# Mutating a minibinder against a Flavobacteriaceae heavy-metal resistance protein

The site on this heavy-metal resistance protein from Flavobacteriaceae posed a mixed chemical problem. Nonpolar side chains lay among acids, amides and arginines, spread over helices and an adjoining loop. A binder had to cover the greasy patches while leaving the polar groups either paired or in water. All structures and outcomes described here were model predictions, and none came from experiment.

Target sequence: MKNILAVLVLFISFSAMGQDTHLQISSDEMQEKAKTITDKYVDALGLRAKQELLFRKKVEEYLIREQEIKENNEGEDMLNKMVALRQNEAAEMGDILTRIQLEKYKEIRPDIQPLARIKQ

Starting minibinder, 69 residues: STEEELEKIQREYRELVARREAAGEGDEEAEAEYERERKDLSRRLQKLVDDNGGHMSSEMKKLLLKLSA

Predicted structure:
């Protein structure tokens, strides 16, 4: 009885550890992508240090949401969700950026972060 | 205006497709031109959608799906 319970607890812990490792690797990849993307905006927008940090964290959050949309959707449903996601991101960038910076962000975003290809 | 810009993008897309079809398969230069022009049209349409608050007419959706394939 005790040995069987200890084995079950070990399996549960190992599974949770595996999920954490997978999520950590995915998080690190998204952090690197967010930094690379943010670096393309820094000079064009004139981001100050605090803005750059907040901007990068926001980009990372939306890259994670974008990946989920891409993995679980296709066609028109994917397009609708991707466009809505990008609108939400731009709205939240309004809390970080000045009005002039936000207008420039919207102007250059299609070049820096083009809409993902849409699986049919 | 939004409607005028959409009509320009639609016209340019139709002309782009026609040029690609006229060139036929295997024309590597024509395919490269198609990809370059397709990306430009996609960027312009994305900006149009963003300027329209994310609202997409049926025509915008159809075109953006084609350009994003």
């Amino acid at each position: 009885m005790k040995n069987i319970l200890a084995v079950l607890v070990l399996f549960i812990s190992f599974s949770a550890m595996g999920q954490d490792t997978h999520l950590q690797i995915s998080s690190d990849e998204m952090q690197e992508k967010a930094k690379t993307i943010t670096d393309k905006y820094v000079d064009a927008l004139g981001l100050r240090a605090k803005q750059e940090l907040l901007f990068r964290k926001k980009v990372e959050e939306y890259l994670i949401r974008e990946q989920e949309i891409k993995e679980n959707n296709e066609g028109e449903d994917m397009l609708n969700k991707m466009v809505a996601l990008r609108q939400n991101e731009a709205a939240e960038m309004g809390d970080i950026l000045t009005r002039i910076q936000l207008e420039k962000y919207k102007e250059i975003r299609p070049d820096i972060q083009p809409l993902a290809r849409i699986k049919q | 205006s939004t409607e005028e810009e959409l009509e320009k993008i639609q016209r340019e897309y139709r002309e782009l497709v026609a040029r690609r079809e006229a060139a036929g398969e295997g024309d590597e230069e024509a395919e490269a031109e198609y990809e370059r022009e397709r990306k430009d049209l996609s960027r312009r349409l994305q900006k149009l959608v963003d300027d329209n608050g994310g609202h997409m007419s049926s025509e915008m959706k159809k075109l953006l799906l084609k350009l994003s394939a």

Each round mutated the baseline, the best design up to that point. Mutated residues always belonged to the binder.

## Round 1: Asp50 to Glu

Asp50, in helix 2, formed a salt bridge with the target's Arg109. Lengthening it to Glu left predicted binding about where it was. Glu50 kept the bridge, which apparently tolerated either acid, although the binder's Gln46 lost its hydrogen bond to target Arg86. The starting design remained the baseline.

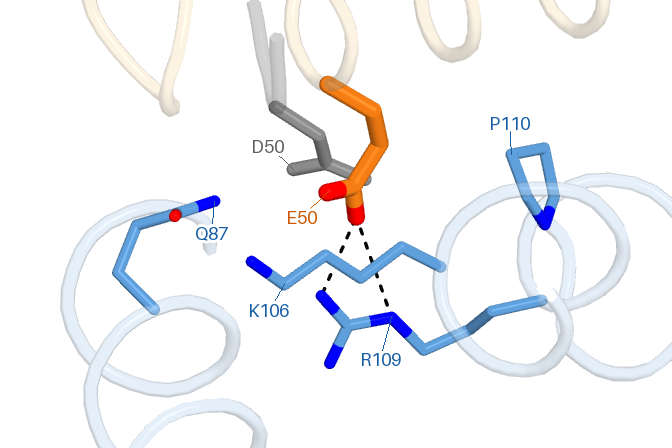
Asp50 to Glu near target Gln87, Lys106, Arg109 and Pro110, with the old side chain gray, the new one orange and target residues blue. Throughout, dashed lines are the polar contacts of just the one model drawn; the text follows the consensus of the predictions, so the two can differ.

## Round 2: Lys47 to Tyr and Met56 to Ile

Lys47, in helix 2, rested on target Pro110, while the loop residue Met56 lay against target Leu79 and Val83. Predicted binding under these mutations was severely impaired. Tyr47 contacted Glu107 instead of Pro110, and Ile56 reached only Val83. New backbone hydrogen bonds to target Gln87 and Arg117 did not compensate. The shorter, branched Ile may have covered the nonpolar patch poorly, but neither mutation was tested alone. Both were discarded.

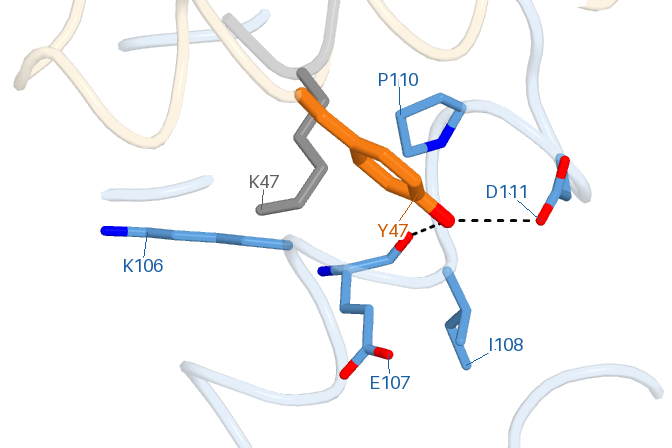
Lys47 to Tyr near target Lys106, Glu107, Ile108, Pro110 and Asp111.

## Round 3: Lys61 to Ser

Lys61, in helix 3, lay against target Glu76, formed a salt bridge with it and hydrogen-bonded to Asn80. With Ser there, modelled binding deteriorated sharply. Ser61 still touched Glu76 and bonded to Asn80, but the charge pair was gone. Helix 2 also lost its polar links to target Arg86, Leu115 and Arg109, despite added contacts at binder Ser68. The long, positive side chain probably helped position the whole binder, and Lys61 was retained.

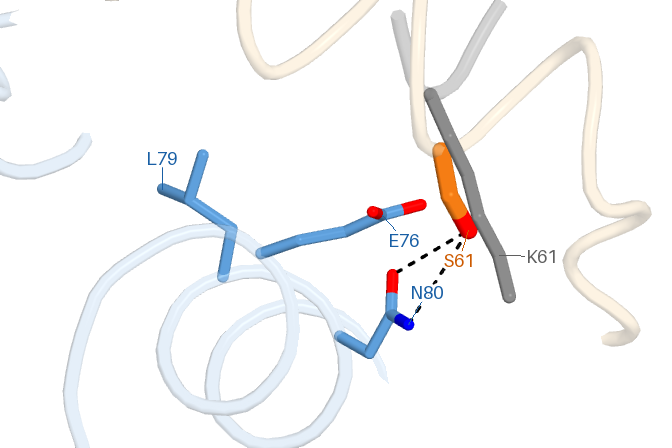
Lys61 to Ser near target Glu76, Leu79 and Asn80.

## Round 4: Val49 to Gln and Asp50 to Ser

In helix 2, Val49 grazed target Val83, and Asp50 paired with Arg109. The double variant looked like a far worse binder than the baseline in the prediction. It could not be placed reliably on the target, so its contacts were unknown. Losing the charge pair or putting an amide beside Val83 might have contributed. The baseline stood.

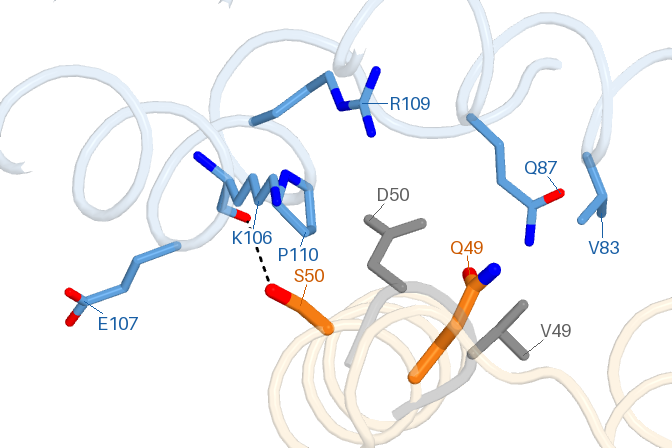
Val49 to Gln and Asp50 to Ser near target Val83, Gln87, Arg109 and Pro110.

## Round 5: Lys61 to Asp and Leu65 to Thr

Lys61 engaged target Glu76 and Asn80, and Leu65, a turn further along helix 3, covered Glu76 and Leu79. Together the mutations produced a large loss in predicted binding and were rejected. No dependable binding arrangement emerged. Asp would have faced Glu76 with a like charge, and Thr offered less nonpolar surface to Leu79, so either could have been harmful.

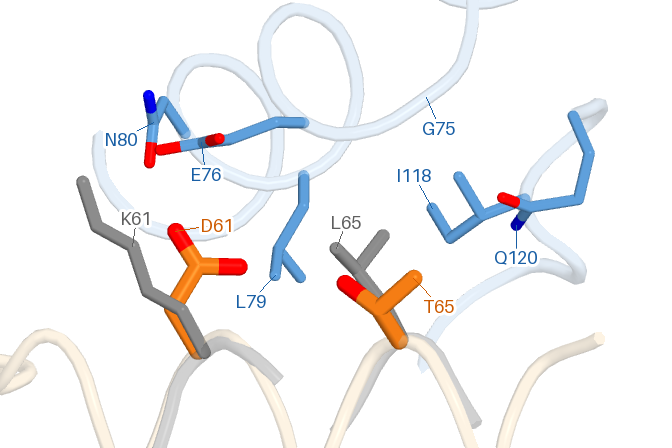
Lys61 to Asp and Leu65 to Thr, laid onto the baseline's pose, near target Glu76, Leu79 and Asn80.

## Round 6: Gln46 to Lys and Asp50 to Asn

Gln46, in helix 2, touched target Pro110 and Leu115 and hydrogen-bonded to Arg86 and the Leu115 backbone. Asp50 paired with Arg109. Placed in the baseline, these mutations shifted computed binding very unfavorably, and the binder's position became uncertain. Adding a positive charge and removing a negative one near these arginines plausibly caused repulsion. Neither mutation was kept.

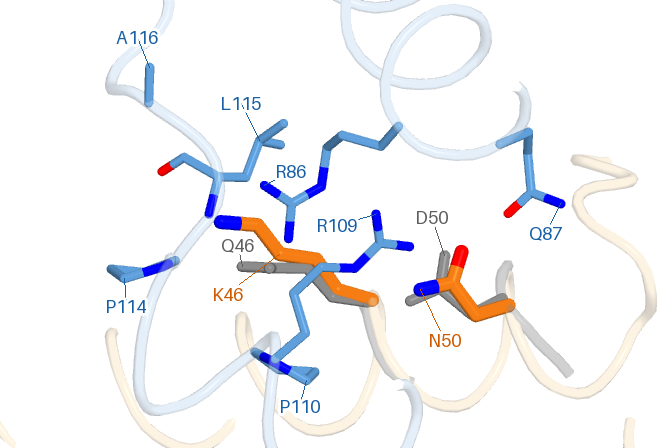
Gln46 to Lys and Asp50 to Asn, laid onto the baseline's pose, near target Arg86, Arg109, Pro110 and Leu115.

## Round 7: Lys47 to Ile

Lys47 leaned on target Pro110. Under the mutation to Ile, predicted binding was essentially preserved. Ile47 only brushed Glu107 and Pro110, suggesting that neither the lysine's charge nor its packing mattered much. The baseline was unchanged.

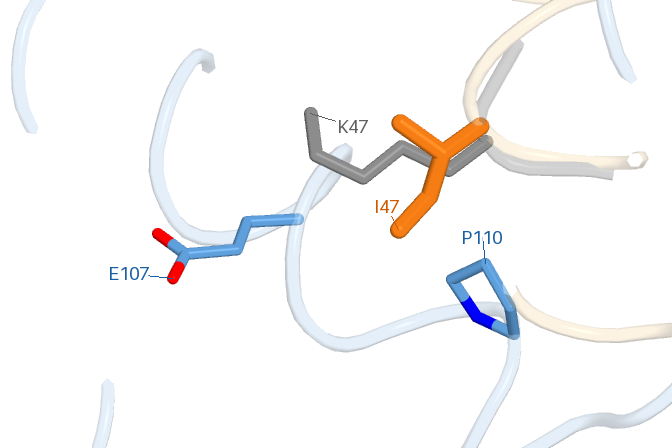
Lys47 to Ile near target Glu107 and Pro110.

## Round 8: Leu65 to Arg and Ser68 to Phe

Leu65 covered target Glu76 and Leu79. Ser68, at the end of helix 3, touched target Ile118 and shared a backbone hydrogen bond with it. With Arg and Phe in their places, modelled binding fell steeply, and no trustworthy complex was obtained. A charge over Leu79 or crowding by the rigid ring could have been responsible. The pair was dropped.

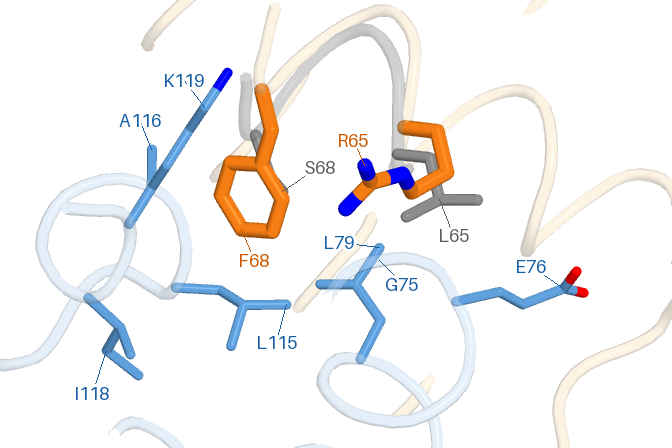
Leu65 to Arg and Ser68 to Phe near target Glu76, Leu79, Leu115 and Ile118.

## Round 9: Gly54 to Ala

Gly54, in the loop between helices 2 and 3, made glancing contact with target Val83 and Gln87. The Ala variant was predicted to bind far worse than the baseline. Ala54 only skimmed Gln87, and the binder's Met56 lost contact with target Leu79. Glycine permits backbone angles that other residues resist, so even a methyl group may have reshaped the loop. Gly54 stayed.

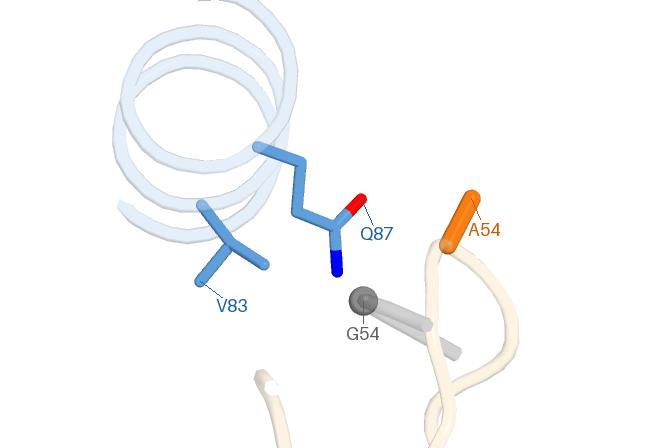
Gly54 to Ala near target Val83 and Gln87.

## Round 10: Gly54 to Leu

The same glycine, lying lightly against target Val83 and Gln87, was next replaced by Leu. This produced a large loss in computed binding. Leu54 settled against Ala84 and Gln87, but binder Met56 again came away from Leu79. The shared defect of small and large replacements suggested that loop shape mattered more than added contact. Glycine was again retained.

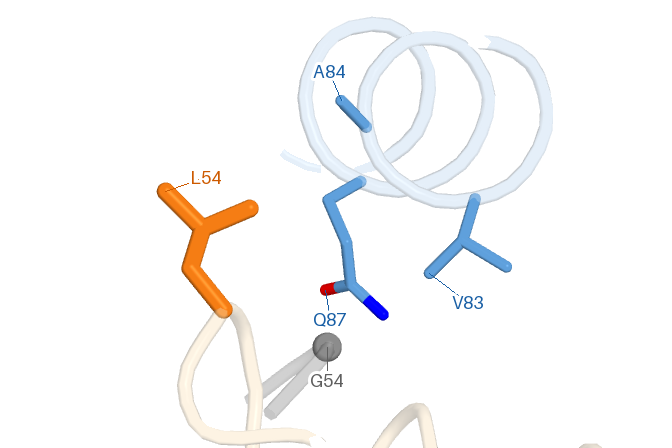
Gly54 to Leu near target Val83, Ala84 and Gln87.

## Round 11: Gln46 to His and Ala69 to Gly

Gln46 linked target Arg86 and the Leu115 backbone, while the terminal Ala69 just reached Arg117 and Ile118. These mutations shifted predicted binding strongly for the worse, leaving no credible placement. His may have been unable to reproduce the glutamine's hydrogen bonds, or Gly may have frayed the end of helix 3. The baseline stood.

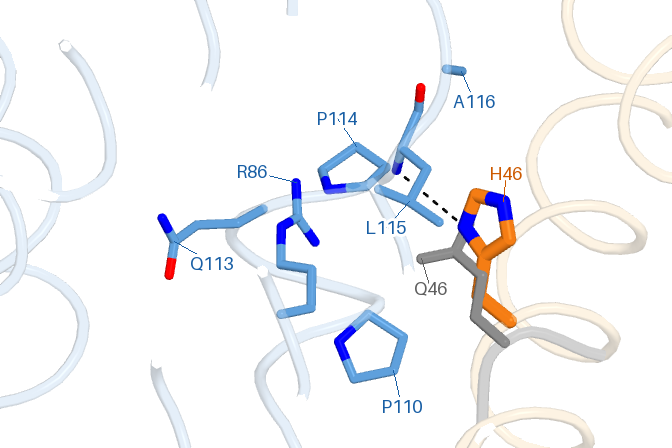
Gln46 to His near target Arg86, Pro110, Pro114 and Leu115.

## Round 12: Ser68 to Leu

Ser68 met target Ile118 through packing and a backbone hydrogen bond. Predicted binding with Leu at this position was improved. Leu68 kept those interactions and also covered Leu115, probably burying nonpolar surface that serine was too small to reach. The gain came even though binder Leu64 left Leu115 and Gln46 lost contact with Arg86 and Pro110. This variant became the baseline.

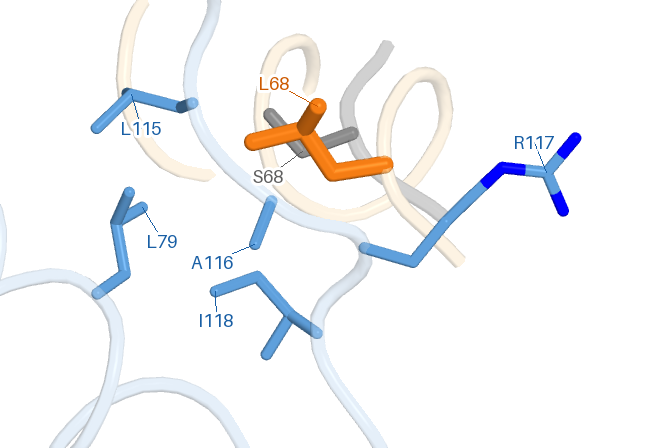
Ser68 to Leu near target Leu79, Leu115 and Ile118.

## Round 13: Gln46 to Glu and Asp50 to Tyr

In the new baseline, Gln46 touched target Pro114 and Leu115 and bonded to the Leu115 backbone. Asp50 bonded to Gln87 and paired with Arg109. With both mutations, modelled binding improved.

Glu46 kept the glutamine's contacts, while Tyr50 traded the aspartate's polar links for packing against Arg86 and Pro110. Elsewhere, the binder's Gly53 backbone bonded to target Gln87, and Lys47 lost a salt bridge to Asp111. The ring may have added useful burial while Glu46 maintained negative charge near the arginines, but their contributions were not separated. Both were carried forward.

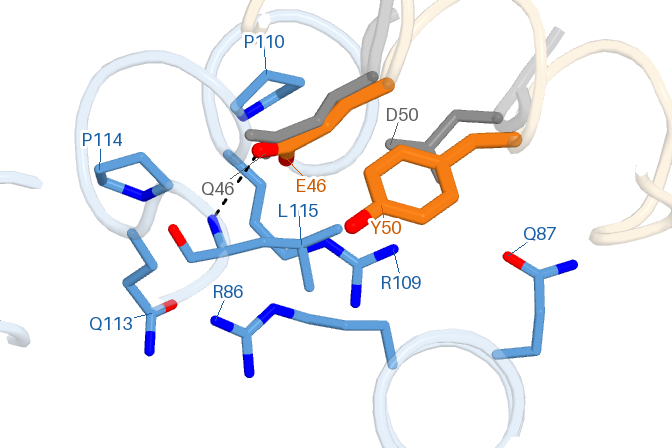
Gln46 to Glu and Asp50 to Tyr near target Arg86, Arg109, Pro110, Pro114 and Leu115.

## Round 14: Lys47 to Leu and Tyr50 to Asp

Lys47 now had no stable target partner, and Tyr50 lay against Arg86 and Pro110. The double variant looked neither better nor worse than the baseline in predicted binding. Leu47 contacted target Glu107 and Pro110, Asp50 bonded to Gln87, and Glu46 moved from Pro114 to Pro110 and gained a salt bridge with Arg86. The binder's Arg43 and Gly53 lost their links to Asp111 and Gln87, respectively. Gains and losses apparently balanced, so tyrosine did not seem indispensable. The baseline was kept.

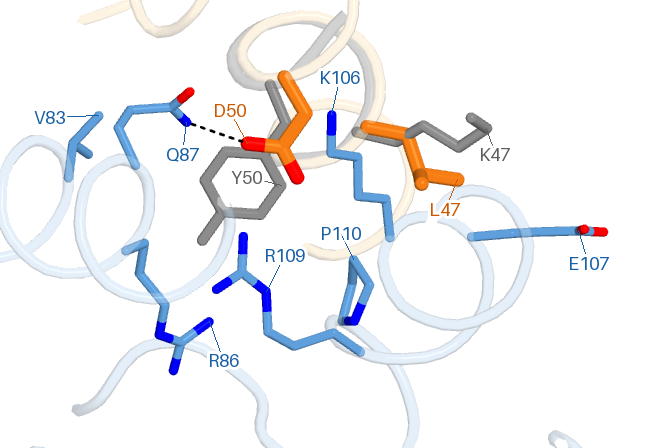
Lys47 to Leu and Tyr50 to Asp near target Arg86, Gln87, Glu107 and Pro110.

## Round 15: Glu25 to Ala

Glu25 sat in a loop without lasting target contact. Mutation to Ala produced no net change in predicted binding. Ala25 also stayed clear of the target, which likely explained the indifference, and it was not adopted.

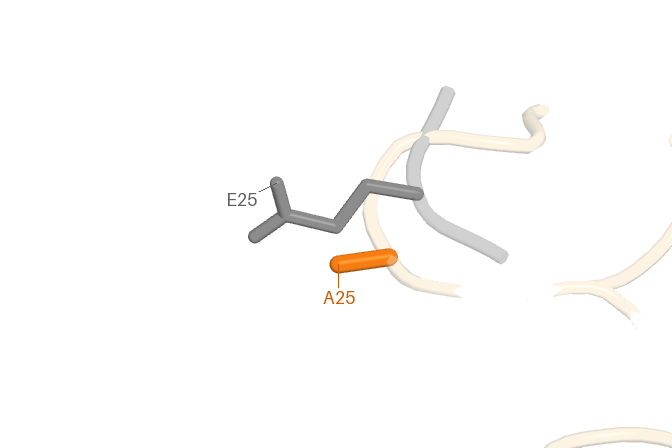
Glu25 to Ala, with no target residue close enough to draw.

## Round 16: Lys47 to Leu

Lys47, still without a stable partner, was mutated alone. Leu left computed binding roughly where it was. It packed against target Glu107 and Pro110, and binder Glu46 also reached Pro110. As with Ile, nonpolar bulk at this seemingly peripheral position brought no evident benefit, and Lys47 remained.

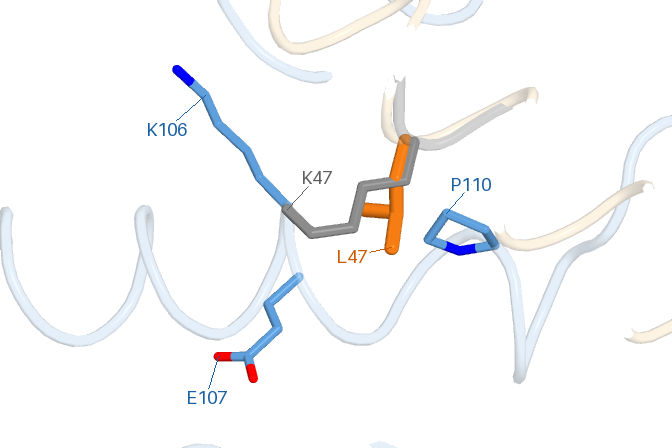
Lys47 to Leu near target Lys106, Glu107 and Pro110.

## Round 17: Asp40 to Glu

Asp40, in helix 2, made no persistent contact with the target. Predicted binding was preserved with Glu, which carried the same charge and likewise found no partner. The mutation was not kept.

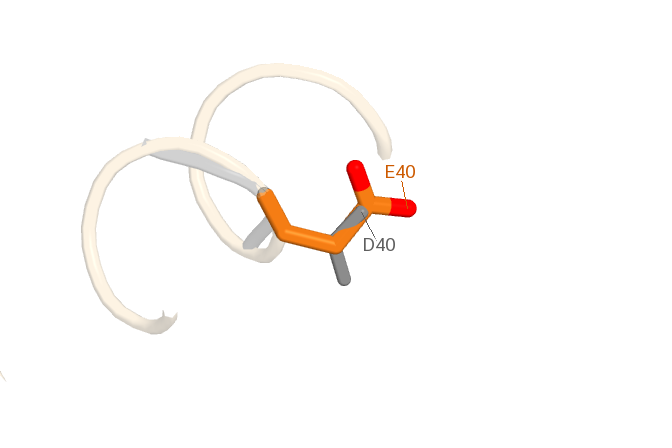
Asp40 to Glu, with no target residue close enough to draw.

## The final design

The best design came from round 13 and carried Gln46 to Glu, Asp50 to Tyr and Ser68 to Leu. It was predicted to bind better than the starting design, with a confidently modelled interface.

Final sequence: STEEELEKIQREYRELVARREAAGEGDEEAEAEYERERKDLSRRLEKLVYDNGGHMSSEMKKLLLKLLA

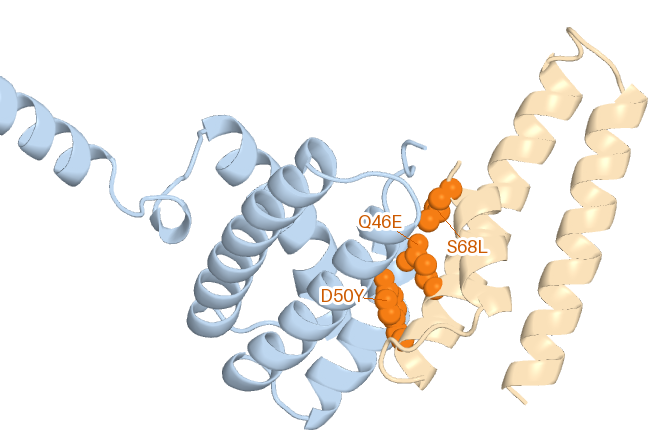
The final complex, with the target pale blue, the binder pale orange and side chains that differ from the start as orange spheres.

## What the predictions favored

The predictions favored a nonpolar face on the binder: Met56 against target Leu79 and Val83, Leu64 and Leu65 against Leu79, and Leu68 against Leu115 and Ile118. Beside that face, they favored a long, positive Lys61 for target Glu76 and Asn80, and glycine at loop position 54.

On helix 2, the preferred combination was Glu46 against target Pro114 and Leu115 with Tyr50 against Arg86 and Pro110, although Asp50 did about as well alongside Leu47. Binder Glu35 and Arg43 added salt bridges to target Arg117 and Asp111 but were never mutated. Positions 25, 40 and 47 tolerated the single mutations tried.

The clearest changes to avoid were adding a side chain at position 54 and replacing Lys61 with a short, uncharged residue. Paired mutations also argued, less directly, against Ile at 56, polar or charged residues at 65, Phe at 68, Lys or His at 46, and leaving both 46 and 50 without an acid near the target's arginines.